How can a helical binder grip a surface where prolines and an aromatic ring lie among charged side chains and exposed backbone? Nonpolar groups favor burial, while polar groups that give up water need new partners. This is the problem posed by the loops and helical stretch of our target, a DUF192 domain-containing protein from Cyanobacteriota.

Target sequence: MRIPPINYALGVGLMLLLGCSSVTPTSSGVSPTAPFESTEPTNQPIAQSPEPQAGQAQVLPISAEATINGQLIQLEVAATPEQQAKGLMYRPPLPDDRGMLFLFNPPRFTRFWMKNTPSPLDMIFLRNGEVRAIVADVPPCEADPCPTYGPDTPTQIDQVIELRAGRASELGLEVGDRLEIRFLEQP

The starting design is a two-helix minibinder of 66 residues: NDEDKNEILAILYAIVLKMYKKAVARLKELKAADDEEDEEAQEEKEILKKEIYAANEFFRKLAQGL

Co-folded model of the target and the binder:
């Protein structure tokens, strides 16, 4: 029983084309490839490429909360693309009363991954306050390519809550539940 | 219009997700077999990794709202 490779090849080709049209900064950031050579005159350090520093966790303000079956969960809010890309990367396990809320406006088809995320998580996908999917006990990504997780059916999502693994079950969350998320006043 | 665009994206999501799940499951089987001497298996692993990468790029663009 063989999966025909032609379908996968066509899928790969299509994906690459979409990727190229969306992210083509052949601006290359290669401003000064020219001369790392010879003429280093002084005590000035050699210019180095900016490297992302592994192990930098993001800690965001607690600016939302949810009460789930009588238990208060305080939420760090990831609203910008940069905050969402970092998420809970490099974080130790969250306390039972903490989570991260991801906001998508407008709603989108979205999937999450565990790249650089050493603590297992539960992922709760919401639309208009309704739980549309729960992906529980998501393990860290051990090797590229990292798996992605999300709804098994095409549903647009406007919020995602990440909790430590096992927490969604402890809270009794089920698909179809309605959650009220209260945003806290700005400082 | 935006409803037609979202309907098309929903169809593509379902198609790509089905392909993605098959690729992930097959790659897991090949890794569990741990047969480094099987050249056909090693070639299939690389094809599957490329398919998974392509699917993940599609999902990333959907999450960006593009």
């Amino acid at each position: 029983m063989r999966i025909p490779p032609i379908n996968y090849a066509l899928g790969v080709g299509l994906m690459l084309l979409l990727g190229c049209s969306s992210v083509t900064p052949t601006s290359s950031g290669v401003s000064p490839t020219a001369p790392f050579e010879s003429t280093e005159p002084t005590n000035q350090p050699i210019a180095q490429s900016p490297e992302p520093q592994a192990g930098q966790a993001q800690v965001l303000p607690i600016s939302a909360e949810a009460t789930i079956n009588g238990q208060l969960i305080q939420l760090e809010v990831a609203a910008t693309p940069e905050q969402q890309a970092k998420g809970l990367m490099y974080r130790p396990p969250l306390p039972d009363d903490r989570g991260m809320l991801f906001l998508f406006n407008p709603p989108r088809f979205t999937r999450f991954w565990m790249k650089n995320t050493p603590s297992p998580l539960d992922m709760i996908f919401l639309r208009n306050g309704e739980v549309r999917a729960i992906v529980a006990d998501v393990p860290p990504c051990e090797a590229d390519p990292c798996p992605t997780y999300g709804p098994d059916t095409p549903t647009q999502i406007d919020q995602v809550i990440e909790l430590r693994a096992g927490r969604a079950s402890e809270l009794g969350l089920e698909v179809g539940d309605r959650l009220e998320i209260r945003f806290l006043e700005q400082p | 219009n935006d409803e037609d665009k979202n309907e098309i994206l929903a169809i593509l999501y379902a198609i790509v997700l089905k392909m993605y799940k098959k690729a992930v499951a097959r790659l897991k089987e090949l890794k569990a077999a741990d047969d480094e001497e099987d050249e056909e298996a090693q070639e299939e692993k690389e094809i599957l990794k490329k398919e998974i990468y392509a699917a993940n790029e599609f999902f990333r663009k959907l999450a960006q709202g593009l």

All structures here are modeled, and the effects on binding are estimates that no experiment has tested. Each trial edits the working design, meaning the best binder so far, and is compared with it.

## Trial 1

Q: What follows from changing asparagine 6 to serine and valine 16 to alanine in the binder's first helix?

A: A predicted loss. Asn6 hydrogen-bonds to target Gln156, which the shorter serine only grazes. Position 16 has no steady contact either way. The binder shifts, and its Tyr53 leaves target Pro145.

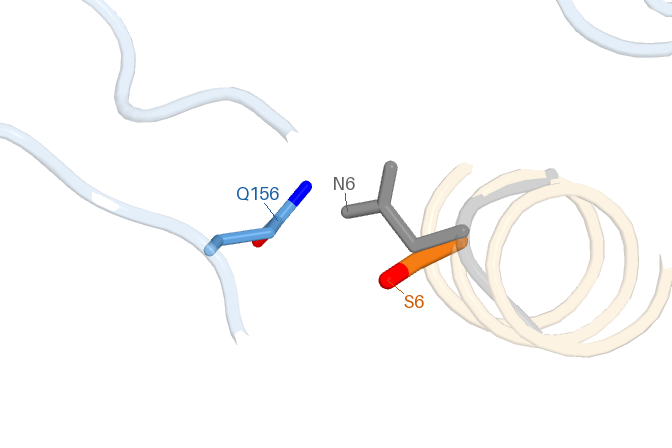
Asparagine 6 to serine near target Gln156, with the old side chain gray, the new one orange and target residues blue. The close-ups each come from a single predicted structure, whose polar contacts are dashed; only those that persist from model to model count as bonds in the text.

## Trial 2

Q: How do alanine 54 to valine and alanine 63 to leucine fare in the second helix?

A: The pair underperforms in silico, with no reliable placement on the target. Ala54 has no lasting contact, but Ala63 rests on target Thr110 while its backbone bonds to target Arg108 and Phe109. Leucine may suit that polar edge poorly.

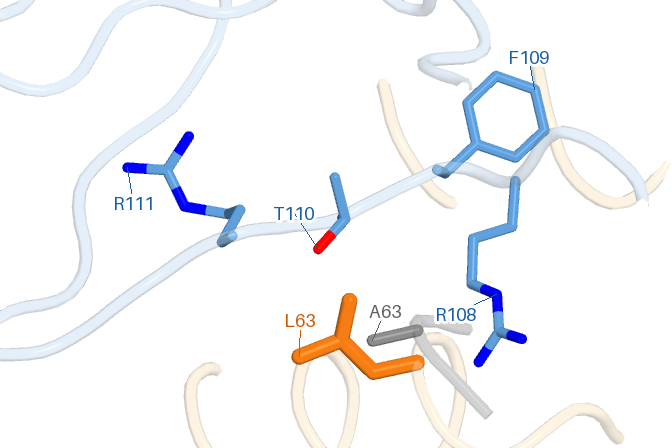
Alanine 63 to leucine beside target Arg108, Phe109, Thr110 and Arg111.

## Trial 3

Q: What about alanine 10 to leucine with asparagine 56 to glutamine?

A: Predicted affinity decreases sharply, and the binding geometry becomes uncertain. Ala10 fits against target Phe109 and Pro154, and Asn56 hydrogen-bonds to the backbone of target Cys146. Longer side chains could crowd the first site or overshoot the second.

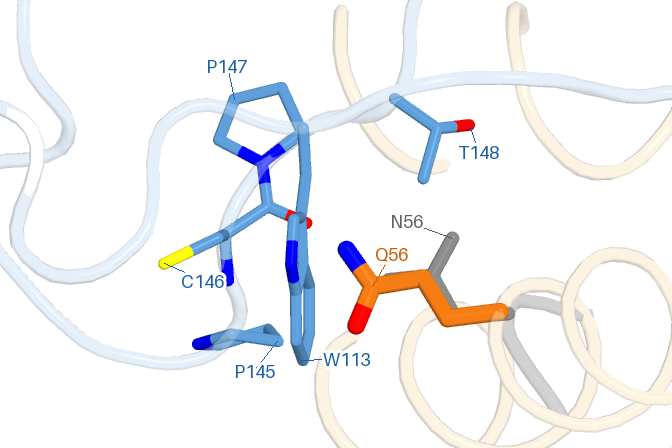
Asparagine 56 to glutamine, overlaid on the earlier pose, near target Trp113, Cys146 and Thr148.

## Trial 4

Q: What is the effect of alanine 55 to glutamate and phenylalanine 59 to tyrosine?

A: They are disfavored by the calculation. Glu55 reaches target Met15, and Tyr59 keeps the ring's contact with target Arg111 while adding Ile46. However, the binder shifts, and its Asn56 and Ala63 stop packing against target Thr148 and Thr110, respectively. New contacts can come at the cost of old ones.

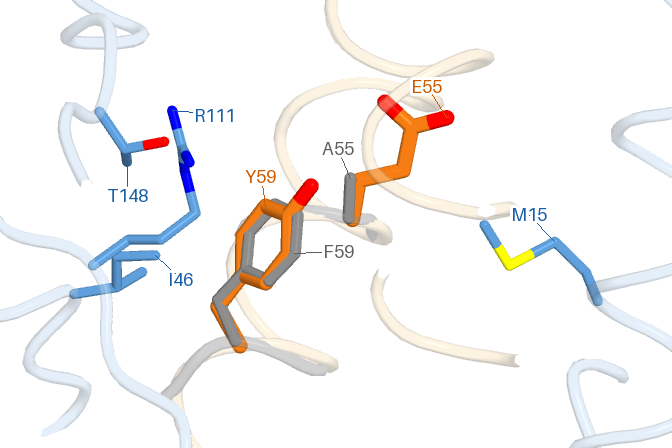
Alanine 55 to glutamate and phenylalanine 59 to tyrosine, with target Met15, Ile46, Arg111 and Thr148.

## Trial 5

Q: How does the binder respond to asparagine 6 to glycine and, at its tail, leucine 66 to isoleucine?

A: The edits are predicted to impair binding. Position 66 stays unengaged, while Gly6 loses the hydrogen bond to target Gln156, as serine did. Glycine's flexibility may also loosen the helix.

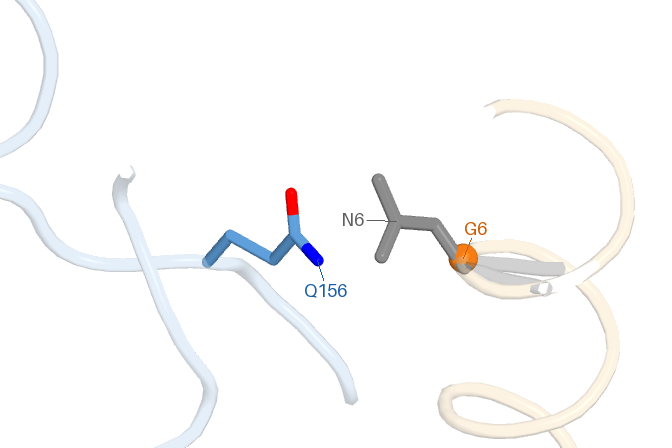
Asparagine 6 to glycine beside target Gln156.

## Trial 6

Q: What comes of lysine 49 to leucine and alanine 63 to aspartate?

A: Predicted affinity decreases. Leu49 lies against target Pro145 as lysine did, and Asp63 gains a salt bridge to target Arg108 and a hydrogen bond to Thr110. Yet its backbone bond to target Phe109 disappears, as does a bond from binder Tyr20 to target Thr148. These losses may outweigh the charge pairing.

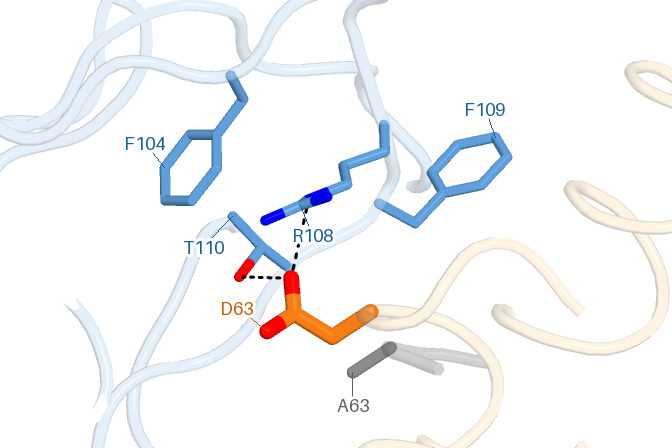
Alanine 63 to aspartate among target Arg108, Phe109 and Thr110.

## Trial 7

Q: Where do methionine 19 to valine and leucine 62 to tryptophan lead?

A: To a predicted loss, without a dependable model of the complex. Met19 normally touches target Tyr8, and Leu62 target Phe109. Valine may be too short or tryptophan too bulky.

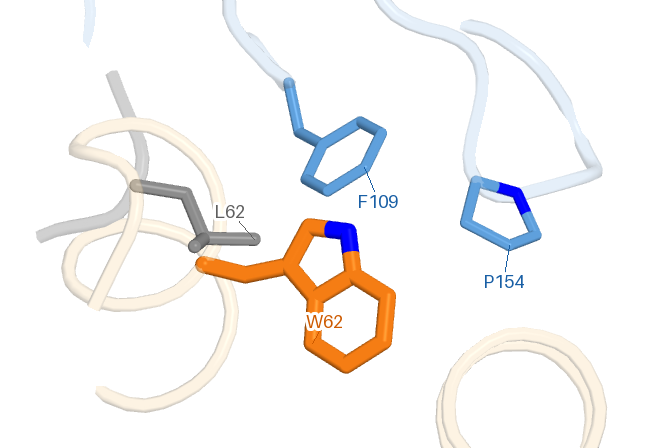
Leucine 62 to tryptophan near target Phe109 and Pro154.

## Trial 8

Q: What happens with leucine 17 to phenylalanine and glycine 65 to leucine?

A: The variant underperforms badly in silico and cannot be placed with confidence. Leu17 lies against target Arg111 and Asp152, where a rigid ring may not fit. Gly65 only brushes target Arg108, though the binder's tail may need its flexibility.

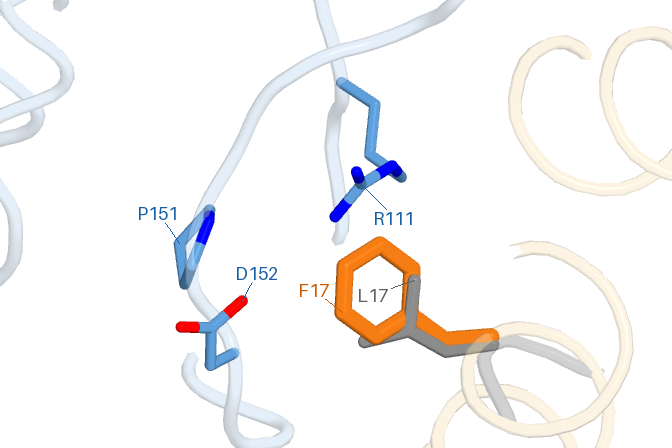
Leucine 17 to phenylalanine, overlaid on the earlier pose, with target Arg111, Pro151 and Asp152.

## Trial 9

Q: How do tyrosine 13 to tryptophan and glutamate 51 to methionine compare with the working design?

A: They bring a large predicted loss and no trustworthy pose. Tyr13 nestles among target Phe109, Arg111, Thr153 and Pro154, hydrogen-bonding to Arg111 and the Pro151 backbone. Glu51 touches target Tyr8. Tryptophan, larger than tyrosine and lacking its hydroxyl, is the likelier cause.

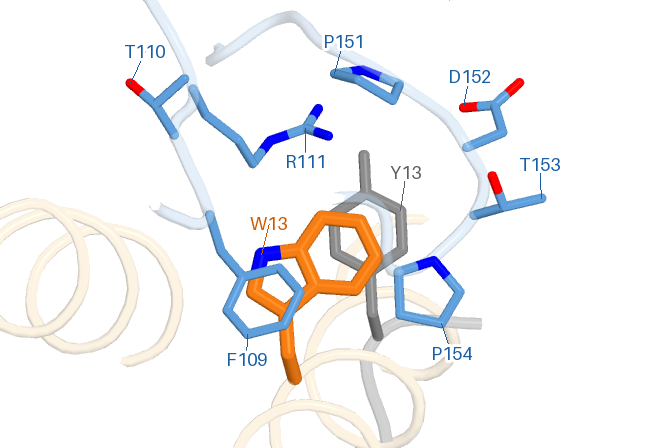
Tyrosine 13 to tryptophan among target Phe109, Arg111, Pro151 and Pro154.

## Trial 10

Q: And alanine 55 to leucine together with leucine 62 to lysine?

A: The calculation strongly disfavors them and leaves the docking unresolved. Ala55 has no steady partner, whereas Leu62 covers target Phe109. A charged lysine is plausibly a poor substitute in that nonpolar contact.

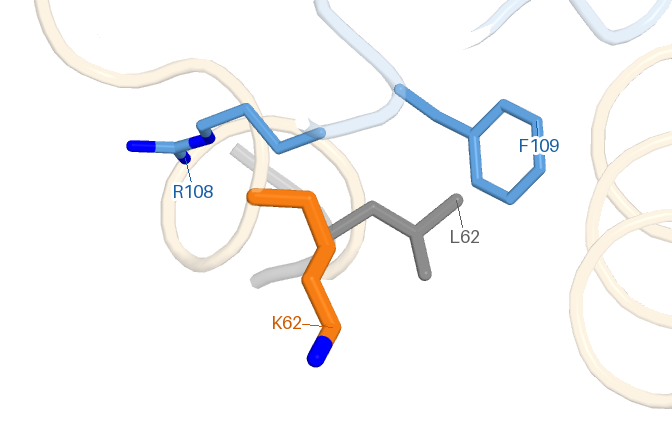
Leucine 62 to lysine beside target Arg108 and Phe109.

## Trial 11

Q: What results from alanine 14 to lysine and alanine 63 to asparagine?

A: A predicted gain, and both edits enter the working design. Lys14 packs against target Pro154, which alanine hardly reached. Asn63 gives up the backbone bond to target Phe109 but adds hydrogen bonds to target Thr110 and the Arg111 backbone. Unlike leucine or aspartate, its side chain both donates and accepts such bonds, which may suit this edge, though either edit could be responsible.

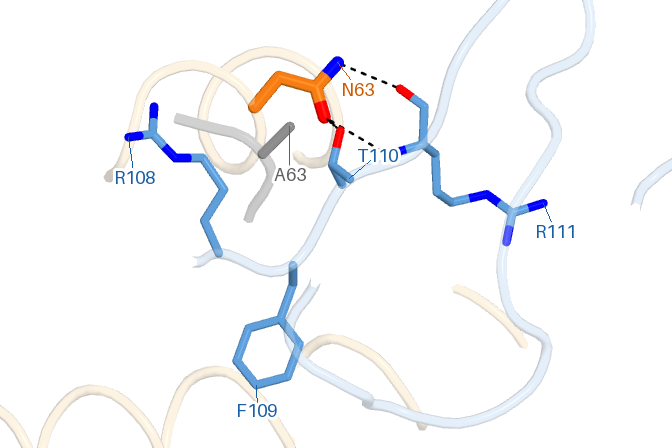
Alanine 63 to asparagine with target Arg108, Phe109, Thr110 and Arg111.

## Trial 12

Q: What do lysine 61 to isoleucine and glutamine 64 to threonine do?

A: Predicted affinity is about the same, so neither is kept. Position 61 finds no steady partner. Thr64 makes a backbone hydrogen bond to target Arg108, which glutamine merely skimmed, without evident benefit.

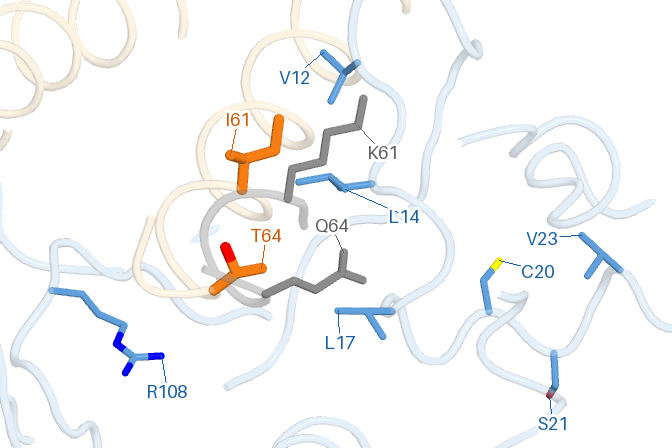
Lysine 61 to isoleucine and glutamine 64 to threonine, with target residues including Leu14, Leu17 and Arg108.

## Trial 13

Q: How about arginine 60 to lysine and leucine 62 to phenylalanine?

A: They are predicted to impair binding severely, and no clear pose emerges. Arg60 has no stable target contact, so suspicion falls on replacing Leu62 against target Phe109. Tryptophan, lysine and phenylalanine here all accompany losses, although always alongside another edit.

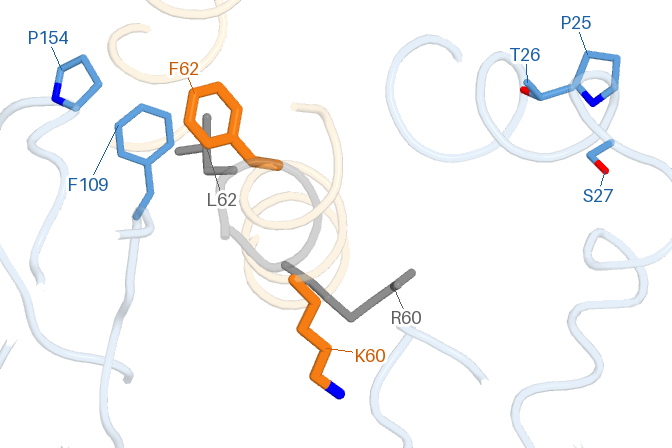
Arginine 60 to lysine and leucine 62 to phenylalanine, with target residues including Phe109 and Pro154.

## Trial 14

Q: What follows from tyrosine 13 to phenylalanine and glutamine 64 to asparagine?

A: The pair underperforms in silico. Position 64 still only grazes target Arg108. Phe13 preserves the ring's packing but loses the hydrogen bonds to target Arg111 and Pro151, suggesting that the tyrosine hydroxyl matters.

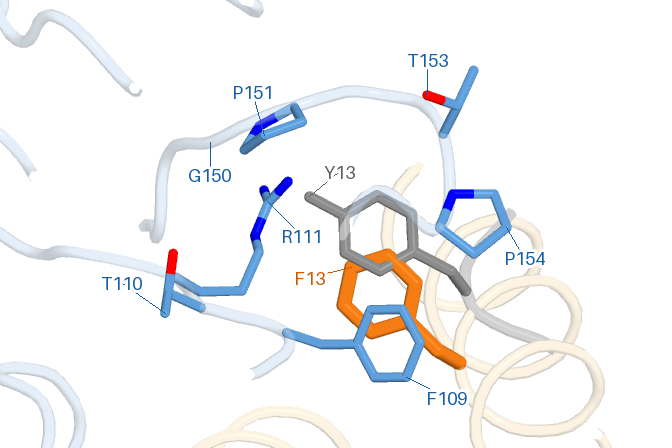
Tyrosine 13 to phenylalanine among target Phe109, Arg111, Pro151 and Thr153.

## Trial 15

Q: How do leucine 17 to arginine and lysine 61 to threonine fare?

A: Predicted affinity decreases steeply, with no convincing bound arrangement. Lys61 has no steady contact. An arginine replacing Leu17 could in principle pair with target Asp152, but it might also crowd the site or repel target Arg111.

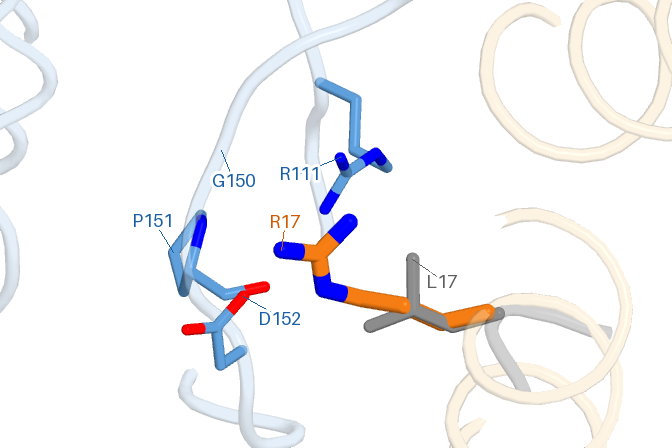
Leucine 17 to arginine, overlaid on the earlier pose, near target Arg111 and Asp152.

## Trial 16

Q: What is the effect of valine 24 to tryptophan and glutamate 51 to methionine?

A: The variant far outperforms the working design in silico and replaces it. Neither old residue has a steady contact at this stage. Trp24 now spreads across target Pro145, Cys146 and Pro147, while Met51 meets Val12 on the target's helix. As the pose adjusts, binder Tyr20 gains packing against target Thr148, and binder Tyr53 leaves target Asp144.

Prolines stack well against aromatic rings, and methionine suits a nonpolar neighbor, so both edits may help by burying hydrophobic surface. Met51 also appears in trial 9, which strengthens the suspicion against Trp13 there.

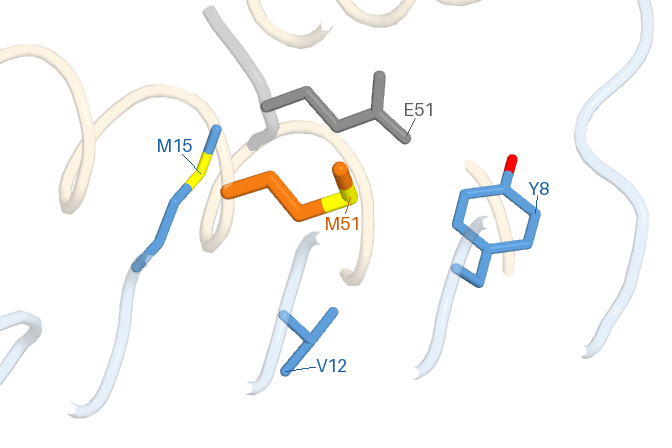
Glutamate 51 to methionine beside target Tyr8, Val12 and Met15.

## Trial 17

Q: What comes of alanine 10 to isoleucine and glutamate 57 to phenylalanine?

A: A large predicted loss. Position 57 remains unengaged. Ile10 touches target Phe109 and Pro154 as alanine did, but the binder moves and its Tyr13 loses target Thr153. Together with trial 3, this suggests little spare room at position 10.

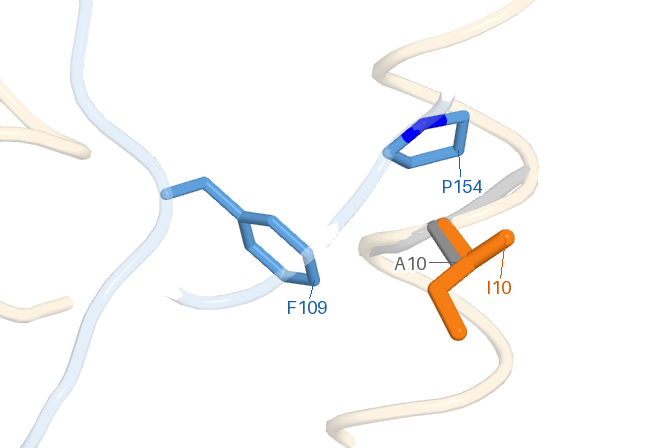
Alanine 10 to isoleucine against target Phe109 and Pro154.

## Trial 18

Q: Where do glutamate 29 to phenylalanine and leucine 48 to tryptophan lead?

A: To essentially unchanged predicted binding, so the working design stays. Position 29 has no steady contact, and Trp48 rests on target Tyr8 just as leucine did. A new contact between binder Lys22 and target Asn7 brings no apparent advantage.

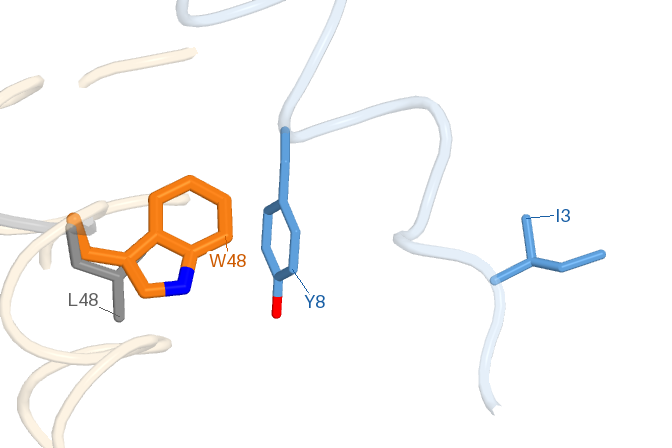
Leucine 48 to tryptophan near target Ile3 and Tyr8.

## What the target wants

The best design carries Lys14 and Asn63 from trial 11 and Trp24 and Met51 from trial 16, for a large predicted gain over the start.

Final sequence: NDEDKNEILAILYKIVLKMYKKAWARLKELKAADDEEDEEAQEEKEILKKMIYAANEFFRKLNQGL

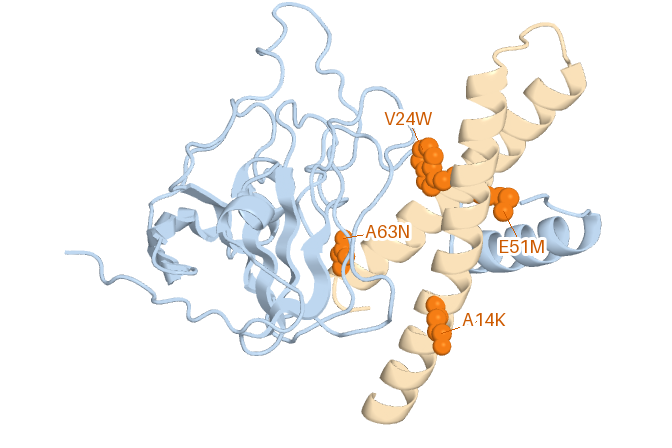
The final complex, with the target pale blue, the binder pale orange and side chains that differ from the start as orange spheres.

The predictions favor a close fit around target Phe109, Arg111 and Pro154, supplied by the binder's small Ala10, aliphatic Leu9 and Leu62, and both the ring and hydroxyl of Tyr13. Binder Lys14 and Leu17 add packing alongside. The favored polar residues have specific partners: binder Tyr20 with target Thr148, Lys21 with target Asp152, Asn56 with the target's Cys146 backbone, and Asn63 with target Thr110 and the Arg111 backbone.

Beyond this center, the calculations favor broader nonpolar coverage, pairing an aromatic binder Trp24 over target Pro145 to Pro147 with a flexible binder Met51 against the target's helix. Because edits come in pairs, the cautions are inferences: avoid enlarging binder position 10, replacing Tyr13, Leu17 or Leu62, or placing leucine or aspartate at 63. An added contact is expected to help most when the central fit survives.